# Editing an antibody Fv against a viral minor tail protein

The target was a viral minor tail protein, possibly just one domain of it. The site was mostly helical, mixing charged and hydrophobic side chains, with small contributions from a strand and loops.

Target sequence: MALDVMFFENRLNKLAAYANSIGLRLRWMNEPMTLSLRVGIFELGSQEPLAEKTFEWGASSLDVERWVATVCKDYASWN

Starting Fv, heavy and light variable domains: VH: QVQLQQPGAELVKPGASVKLSCKASGYTSTDAFMHWVKQRPGHGLEWIGEIFTDSGDTNYNEKIQKKATLTADKSSSTAFMQLSSLTSEDSAVYYCARDDIQEKDPVWGAGTTVTVSS VL: DILLTQSPAILSVSPGERVSFSCRASQSVDRLLHWYQQRTNGSPRLLIKYVSKSVSGIPSRFSGSGSGTDFTLSINSVESEDIANYYCQQDDSSPLTFGSGTKLEIK

Co-folded model of the target and the binder:
């Protein structure tokens, strides 16, 4: 997959909207020096991530999307 | 309430291919991961892969990716798994399971028993 | 791949006894560990999600605990309908993996 395609921005933005709806903020950063994508999930107003994970650029975009969805659903199950 | 329908059994010859179906009904969201899971007699559960039904994007377990091809047809709410070059080790029950990105709990099909007769 | 090792392979108990199922992960799966029941000829049935969160429709005698790499499913008073195989499952990392399983038998 091409690097730009790995982010799948439309689906990540949809997940970010879901996260915001339950009081979370999704952030991601492409790390070219390590050929990776770093993803963080934060409670609103917090500088420390609730969860974070790094994915290699060769990873499936579904790995990222599933992990984000799963973390958000875990958080939602307590609130 | 979401339900997943799978055919009960498939009898196939070695070397052939089979296409298994998983039809969803009663769901309230279109954005879901459809998972496929293999269970051989006397063995545990093995994850084959997943497909996101909206985009058709797939993710496979690398150990078994060469056997399975996942597709989805949004118009019929049906996911498919094609297994190719079948051997006796592919004789198993194959489950589909649906995990909505916002729904609480996954739903499982009843499974399709594939028998490869040599 | 994250290996989930369940022990023992078979538990044999009398009705009304408390039983615990062990699941050990080869690396941390944080809280992304779930428990399934599978009766003979049945599909997997979710019992406990996110280590300890109850699932609608599941009897309150089922509970879960643990963190990181060591997890436990408990039934505080075993009933005859609990005869089944029990699996832990992680969705922290790809590929998704299931535990080796523990069969529950009633004496």

All structures and binding effects here came from computation, not experiment. Binder residues carry H: or L: for the heavy or light chain, and target residues have no prefix. Numbering runs sequentially along each chain, without an antibody scheme. Each mutant was made from, and compared with, the best design so far, called the incumbent.

## H:E50→R

With H:E50→R applied, contact with the target was predicted to weaken drastically. This CDR-H2 glutamate had lain against L62 and formed a salt bridge with R66, although it also sat near the like-charged D63. The mutant could not be placed reliably on the target. Presumably, facing R66 with another arginine cost more than any attraction to D63 could repay.

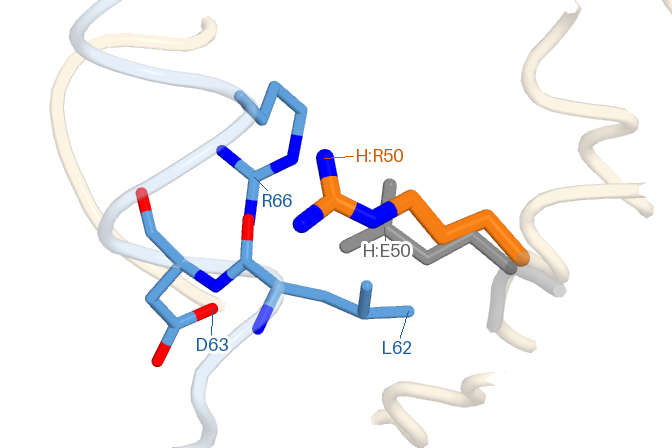
H:E50→R laid onto the earlier design's pose near L62, D63 and R66, with the old side chain gray, the new one orange and target residues blue. In every panel, a dashed line is a polar contact in that particular model; the text follows the consensus of the predictions, so the two can differ.

## H:S55→N/L:R31→Q

In silico, the affinity of H:S55→N/L:R31→Q fell far below the incumbent's. H:S55 in CDR-H2 had hydrogen-bonded to R11, while L:R31 in CDR-L1 had paired with D74 and touched W78. No dependable binding arrangement emerged. Glutamine cannot reproduce arginine's ionic pairing, a plausible cause, but the two edits were not separated.

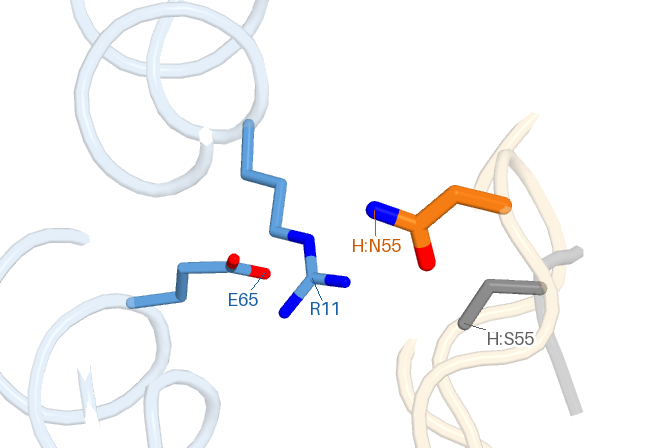
H:S55→N beside R11 and E65.

## H:E103→Y

Introducing H:E103→Y left predicted affinity about unchanged. The CDR-H3 glutamate had only grazed K73, and tyrosine did the same. With so little contact, the choice between an acid and an aromatic ring apparently mattered little. The starting design remained the incumbent.

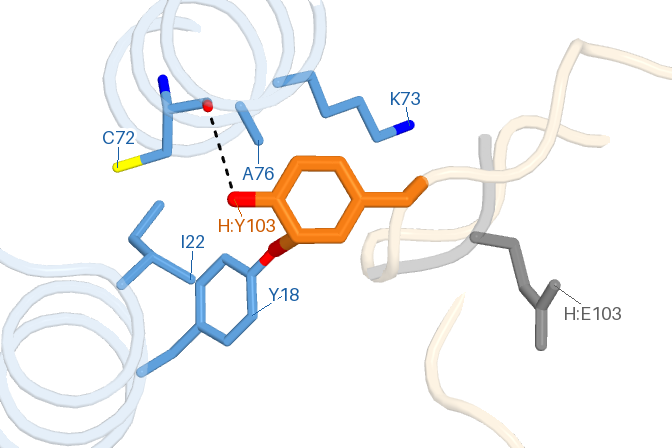
H:E103→Y with Y18, I22, C72, K73 and A76.

## H:D57→N

After H:D57→N, binding was expected to persist at about the same strength. Asparagine kept this CDR-H2 position against L62 but gave up the salt bridge to R11. The hydrogen bond from H:S55 to R11 and the backbone bond between L:D92 and K53 also disappeared. The charge seemed dispensable when the side chain kept its shape, though the edit was not retained.

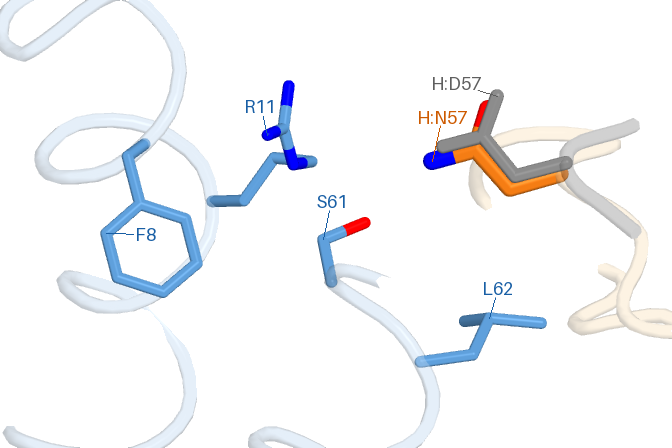
H:D57→N with F8, R11, S61 and L62.

## H:D57→T

The computed affinity of H:D57→T declined relative to the incumbent. Threonine also stayed against L62, and both the salt bridge and the H:S55 hydrogen bond to R11 were lost. Asparagine had shed those without penalty, so the contacts did not explain the difference. Threonine's branching close to the backbone may have suited this position less well.

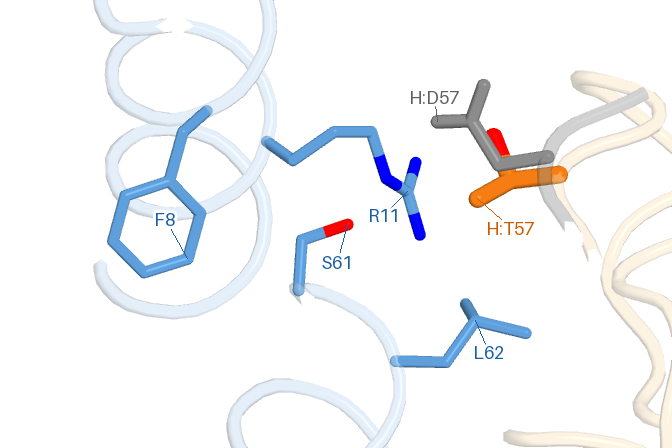
H:D57→T with F8, R11, S61 and L62.

## H:D99→S/L:L96→I

Introducing H:D99→S/L:L96→I made little difference to predicted affinity. In CDR-H3, serine reduced a salt bridge with K73 to a glancing contact. In CDR-L3, isoleucine rested against R66 as leucine had. H:S55 lost its bond to R11, and L:D92 its backbone bond to K53. The K73 salt bridge looked expendable, at least in this pairing, and the incumbent stayed.

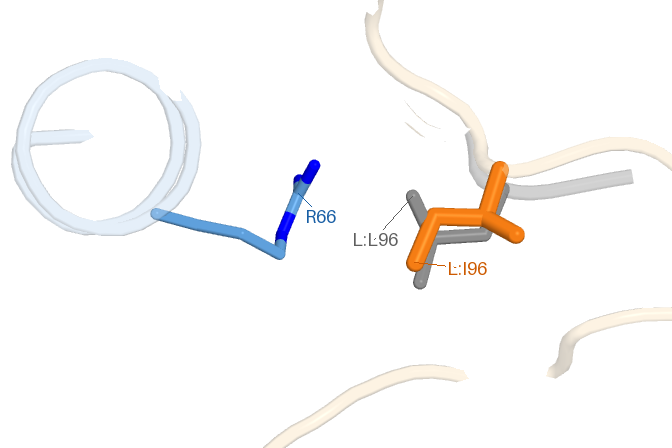
L:L96→I beside R66.

## H:F52→S

With H:F52→S applied, contact with the target was predicted to strengthen. The CDR-H2 phenylalanine had pressed against R11 and L62, which serine scarcely reached. R11 changed partners, leaving H:S55 and H:D57 for salt bridges with H:D31 and H:D54, while H:I101 settled against L15.

Removing the ring may have let the surrounding loops fit more comfortably, a reminder that a large contact is not always a useful one. This mutant became the incumbent.

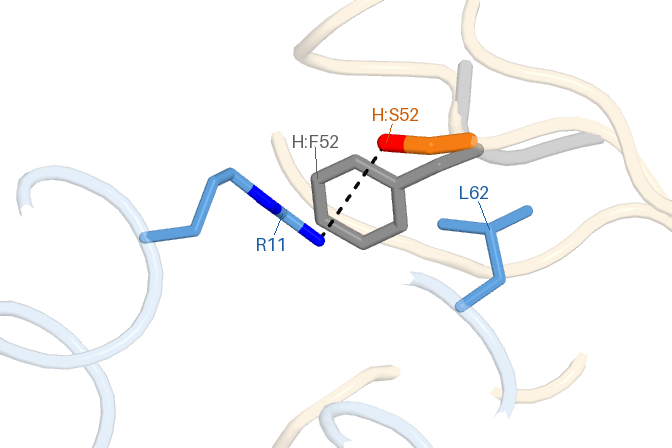
H:F52→S beside R11 and L62.

## H:D31→L/H:I101→D

In silico, H:D31→L/H:I101→D bound far more weakly than the incumbent. Leucine in CDR-H1 exchanged salt bridges with R11 and K14 for nonpolar contact with L15 and Y18. Aspartate in CDR-H3 lost isoleucine's contact with L15 and only brushed Y18. H:Q102 also left Y18, H:E103 left A76, and L:Y50 left K73.

Putting a charge beside a hydrophobic patch was probably costly, but the lost salt bridges could have contributed too.

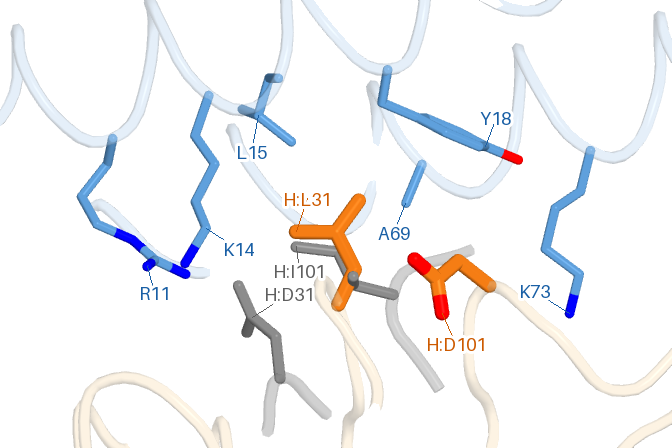
H:D31→L/H:I101→D with R11, K14, L15, Y18, A69 and K73.

## H:F33→W/L:Y50→N

Introducing H:F33→W/L:Y50→N decreased predicted affinity. In CDR-H1, phenylalanine had covered E65 and R66, whereas tryptophan hydrogen-bonded to E65 and reached A69 but left R66. In CDR-L2, asparagine gave up the tyrosine's seat on K73 and D74, only skimming T70 and D74. CDR-H3 contacts shifted too, with H:I101 moving from L15 to Y18 and A69.

The new interactions apparently failed to make up for the old packing, though neither edit could be blamed alone.

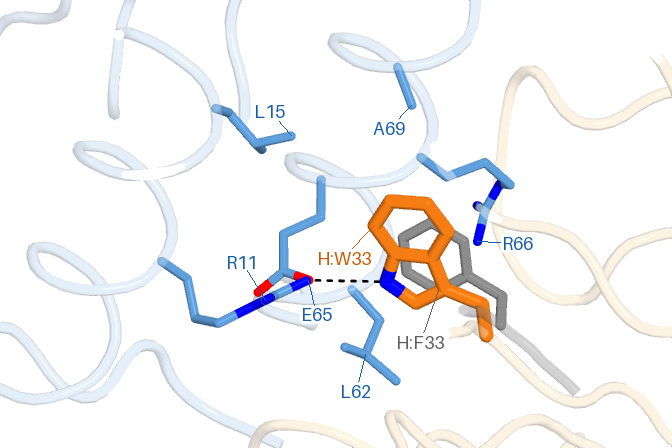
H:F33→W with R11, L15, L62, E65, R66 and A69.

## L:Y50→F/L:D91→Q

After L:Y50→F/L:D91→Q, binding was expected to strengthen. Phenylalanine kept the ring against K73 and D74 and added T70. In CDR-L3, aspartate had hardly reached R66 or T70, but the longer, neutral glutamine both nestled against T70 and hydrogen-bonded to it. H:S52 now met L62, and R11 returned to H:D57 from H:D31 and H:D54.

Both edits improved coverage of T70, a likely source of the gain, and they were carried forward together.

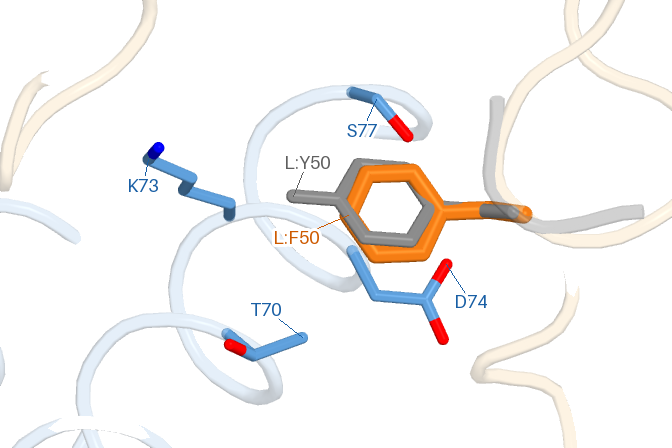
L:Y50→F with T70, K73, D74 and S77.

## H:E103→L

The modelled affinity of H:E103→L was on par with the incumbent's. By now the glutamate lay against A76, and leucine simply took over that contact. As with tyrosine earlier, losing this charge seemed to matter little. The edit was not kept at this stage.

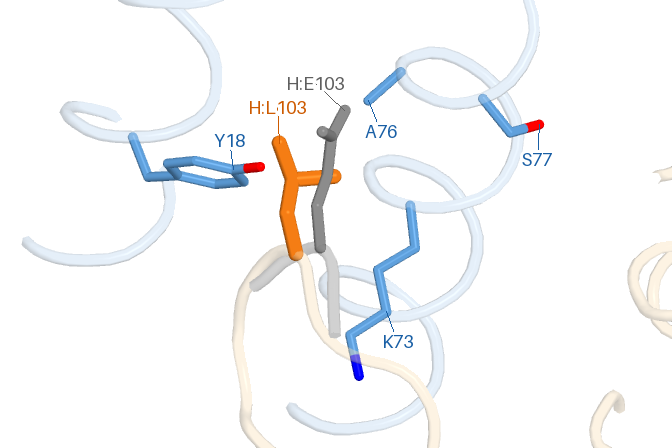
H:E103→L with Y18, K73, A76 and S77.

## H:I101→W

Introducing H:I101→W left predicted affinity roughly where it was. Tryptophan extended isoleucine's contact with L15 to K14 and A69, and H:K104 gained a backbone hydrogen bond with K73. However, H:S52 lost L62, and R11 switched from H:D57 to H:D54. The larger hydrophobic group fitted, but gains and losses may have cancelled, and the incumbent stood.

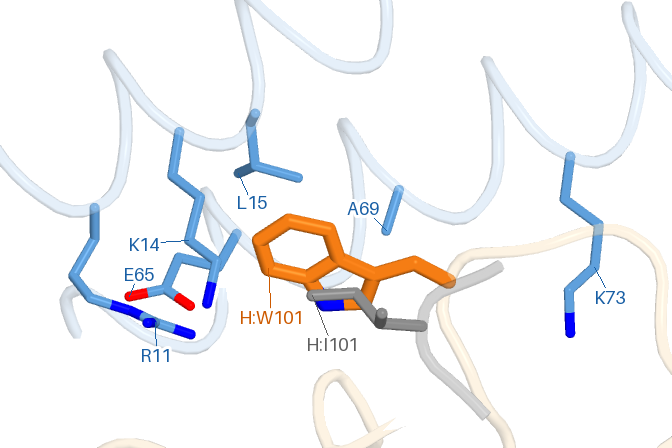
H:I101→W with R11, K14, L15, E65, A69 and K73.

## L:F50→Q/L:D92→K

With L:F50→Q/L:D92→K applied, contact with the target was predicted to weaken severely. The first edit removed the ring lying across T70, K73 and D74. The second put a positive charge in CDR-L3 where aspartate had paired with K53. The mutant had no trustworthy modelled complex, so lost packing and charge repulsion both remained plausible explanations.

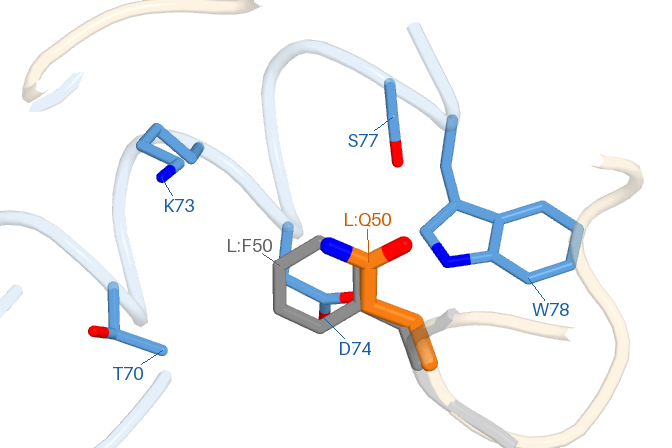
L:F50→Q with T70, K73, D74, S77 and W78.

## H:E50→Y/L:F50→A

In silico, the affinity of H:E50→Y/L:F50→A dropped steeply from the incumbent's. Tyrosine kept contact with L62 and R66 and hydrogen-bonded to D63, R66 and the backbone of L62 and D63, but the R66 salt bridge was gone. Alanine retained only D74 from the phenylalanine's footprint. Among other shifts, H:F33 gained contact with L62 while H:S52 and H:N59 lost it.

The added hydrogen bonds apparently could not offset the missing charge, the missing ring, or both.

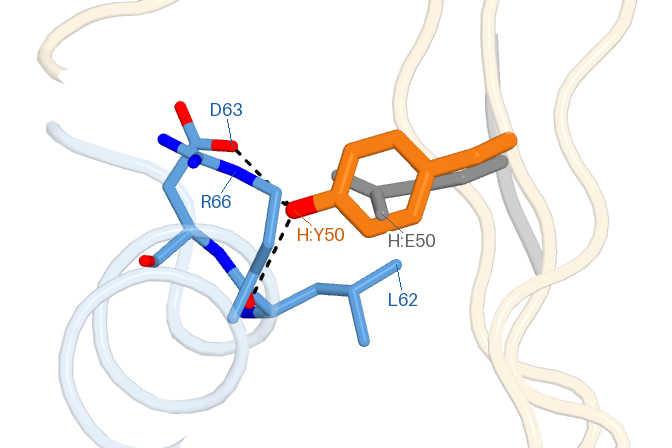
H:E50→Y with L62, D63 and R66.

## H:N59→L/H:D99→K

Introducing H:N59→L/H:D99→K sharply decreased predicted affinity. The CDR-H2 asparagine had touched S60 and L62 and hydrogen-bonded to D63, a bond leucine's side chain cannot make. Lysine replaced the acidic partner of K73, and no convincing placement was found for the mutant. Since serine had been tolerated at H:99, any harm there more likely came from lysine's charge or length than from losing the salt bridge.

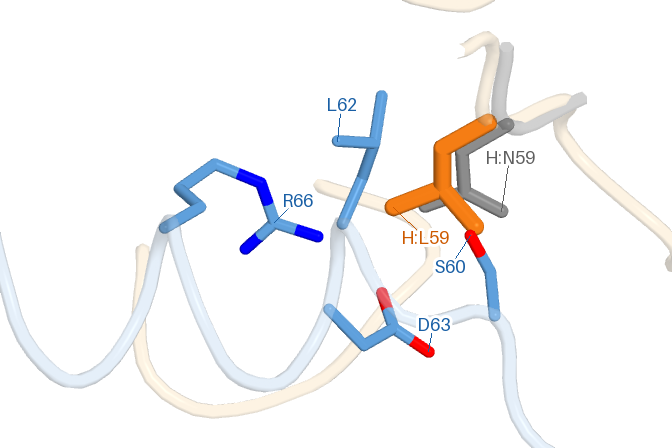
H:N59→L laid onto the earlier design's pose near S60, L62, D63 and R66.

## H:D31→Y/H:E103→L

After H:D31→Y/H:E103→L, binding was expected to strengthen. Tyrosine traded a salt bridge with K14 for packing against K14 and L15, plus a hydrogen bond to E65. H:L103 left A76 and made a backbone hydrogen bond with K73. H:F33 reached A69 and H:I101 engaged Y18, while H:Q102 lost its contacts with Y18 and K73, and L:K53 its bond to the S77 backbone.

H:E103→L alone had been neutral on this same incumbent, so tyrosine probably drove the gain, its ring and hydroxyl suiting a partly nonpolar, partly charged patch. Both edits were carried forward.

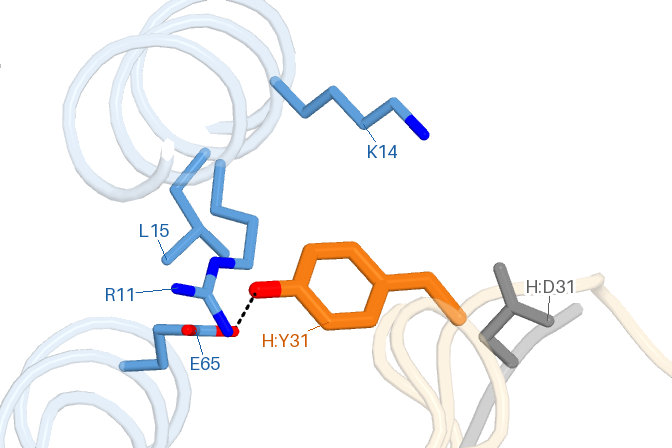
H:D31→Y with R11, K14, L15 and E65.

## H:D57→T/H:D100→E

The computed affinity of H:D57→T/H:D100→E fell below the incumbent's. Threonine touched L62 and removed an acid from near E65, but again gave up the R11 salt bridge. Glutamate in CDR-H3 preserved the backbone hydrogen bond with K73. Elsewhere, H:I101 lost its backbone bond with Y18 and L:L32 left V71, while L:R31 gained W78. Threonine was the likelier cause, having already lowered predicted affinity alone.

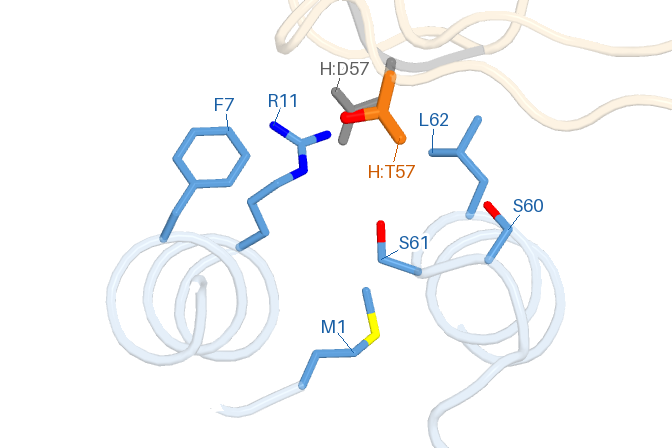
H:D57→T with M1, F7, R11, S60, S61 and L62.

## H:S52→Q/H:T58→V

Introducing H:S52→Q/H:T58→V left predicted affinity essentially unchanged. Glutamine kept the L62 contact and added a hydrogen bond to E65, while H:F33 lost A69. At H:58 in CDR-H2, threonine had merely skirted S60 and L62, and valine skirted M1 and L62. H:52 therefore seemed able to take a longer, flexible polar side chain, but the incumbent remained.

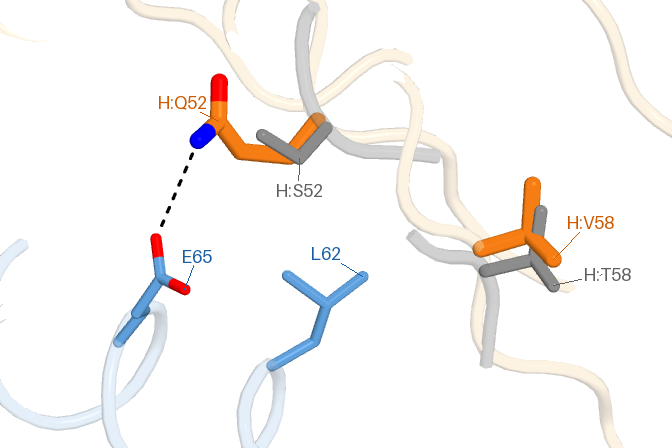
H:S52→Q/H:T58→V beside L62 and E65.

## The resulting design

The best design overall carried H:D31→Y/H:F52→S/H:E103→L/L:Y50→F/L:D91→Q. Its predicted binding was far better than the start's, with a confidently modelled interface.

Final sequence: VH: QVQLQQPGAELVKPGASVKLSCKASGYTSTYAFMHWVKQRPGHGLEWIGEISTDSGDTNYNEKIQKKATLTADKSSSTAFMQLSSLTSEDSAVYYCARDDIQLKDPVWGAGTTVTVSS VL: DILLTQSPAILSVSPGERVSFSCRASQSVDRLLHWYQQRTNGSPRLLIKFVSKSVSGIPSRFSGSGSGTDFTLSINSVESEDIANYYCQQQDSSPLTFGSGTKLEIK

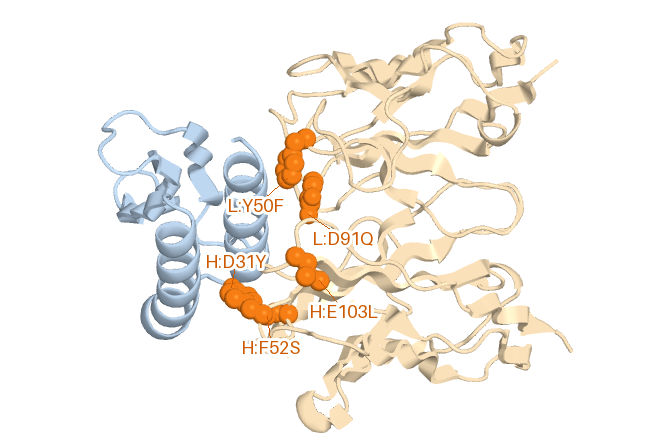
The whole final complex, with the target pale blue, the binder pale orange and side chains that differ from the start shown as orange spheres.

## What this target wanted

The predictions favored an acid at H:50 facing R66, with H:F33 and L:L96 alongside and H:N59 bonding to D63. They favored tyrosine at H:31 against K14, L15 and E65, a hydrophobic residue at H:101 near L15 and Y18, and serine or glutamine over phenylalanine at H:52.

On the light chain, they favored phenylalanine at L:50 across T70, K73 and D74, together with glutamine at L:91. Keeping L:R31 opposite D74 and L:D92 opposite K53 also looked prudent, although the evidence for all these light-chain positions came from paired edits.

The predictions argued against arginine at H:50 and threonine at H:57. Less certainly, they discouraged lysine facing K53 or K73, an acid at H:101, and removal of the L:50 ring. H:103 was permissive, and the salt bridges from H:57 and H:99 appeared optional. Extra hydrogen bonds or bulk did not by themselves raise predicted affinity.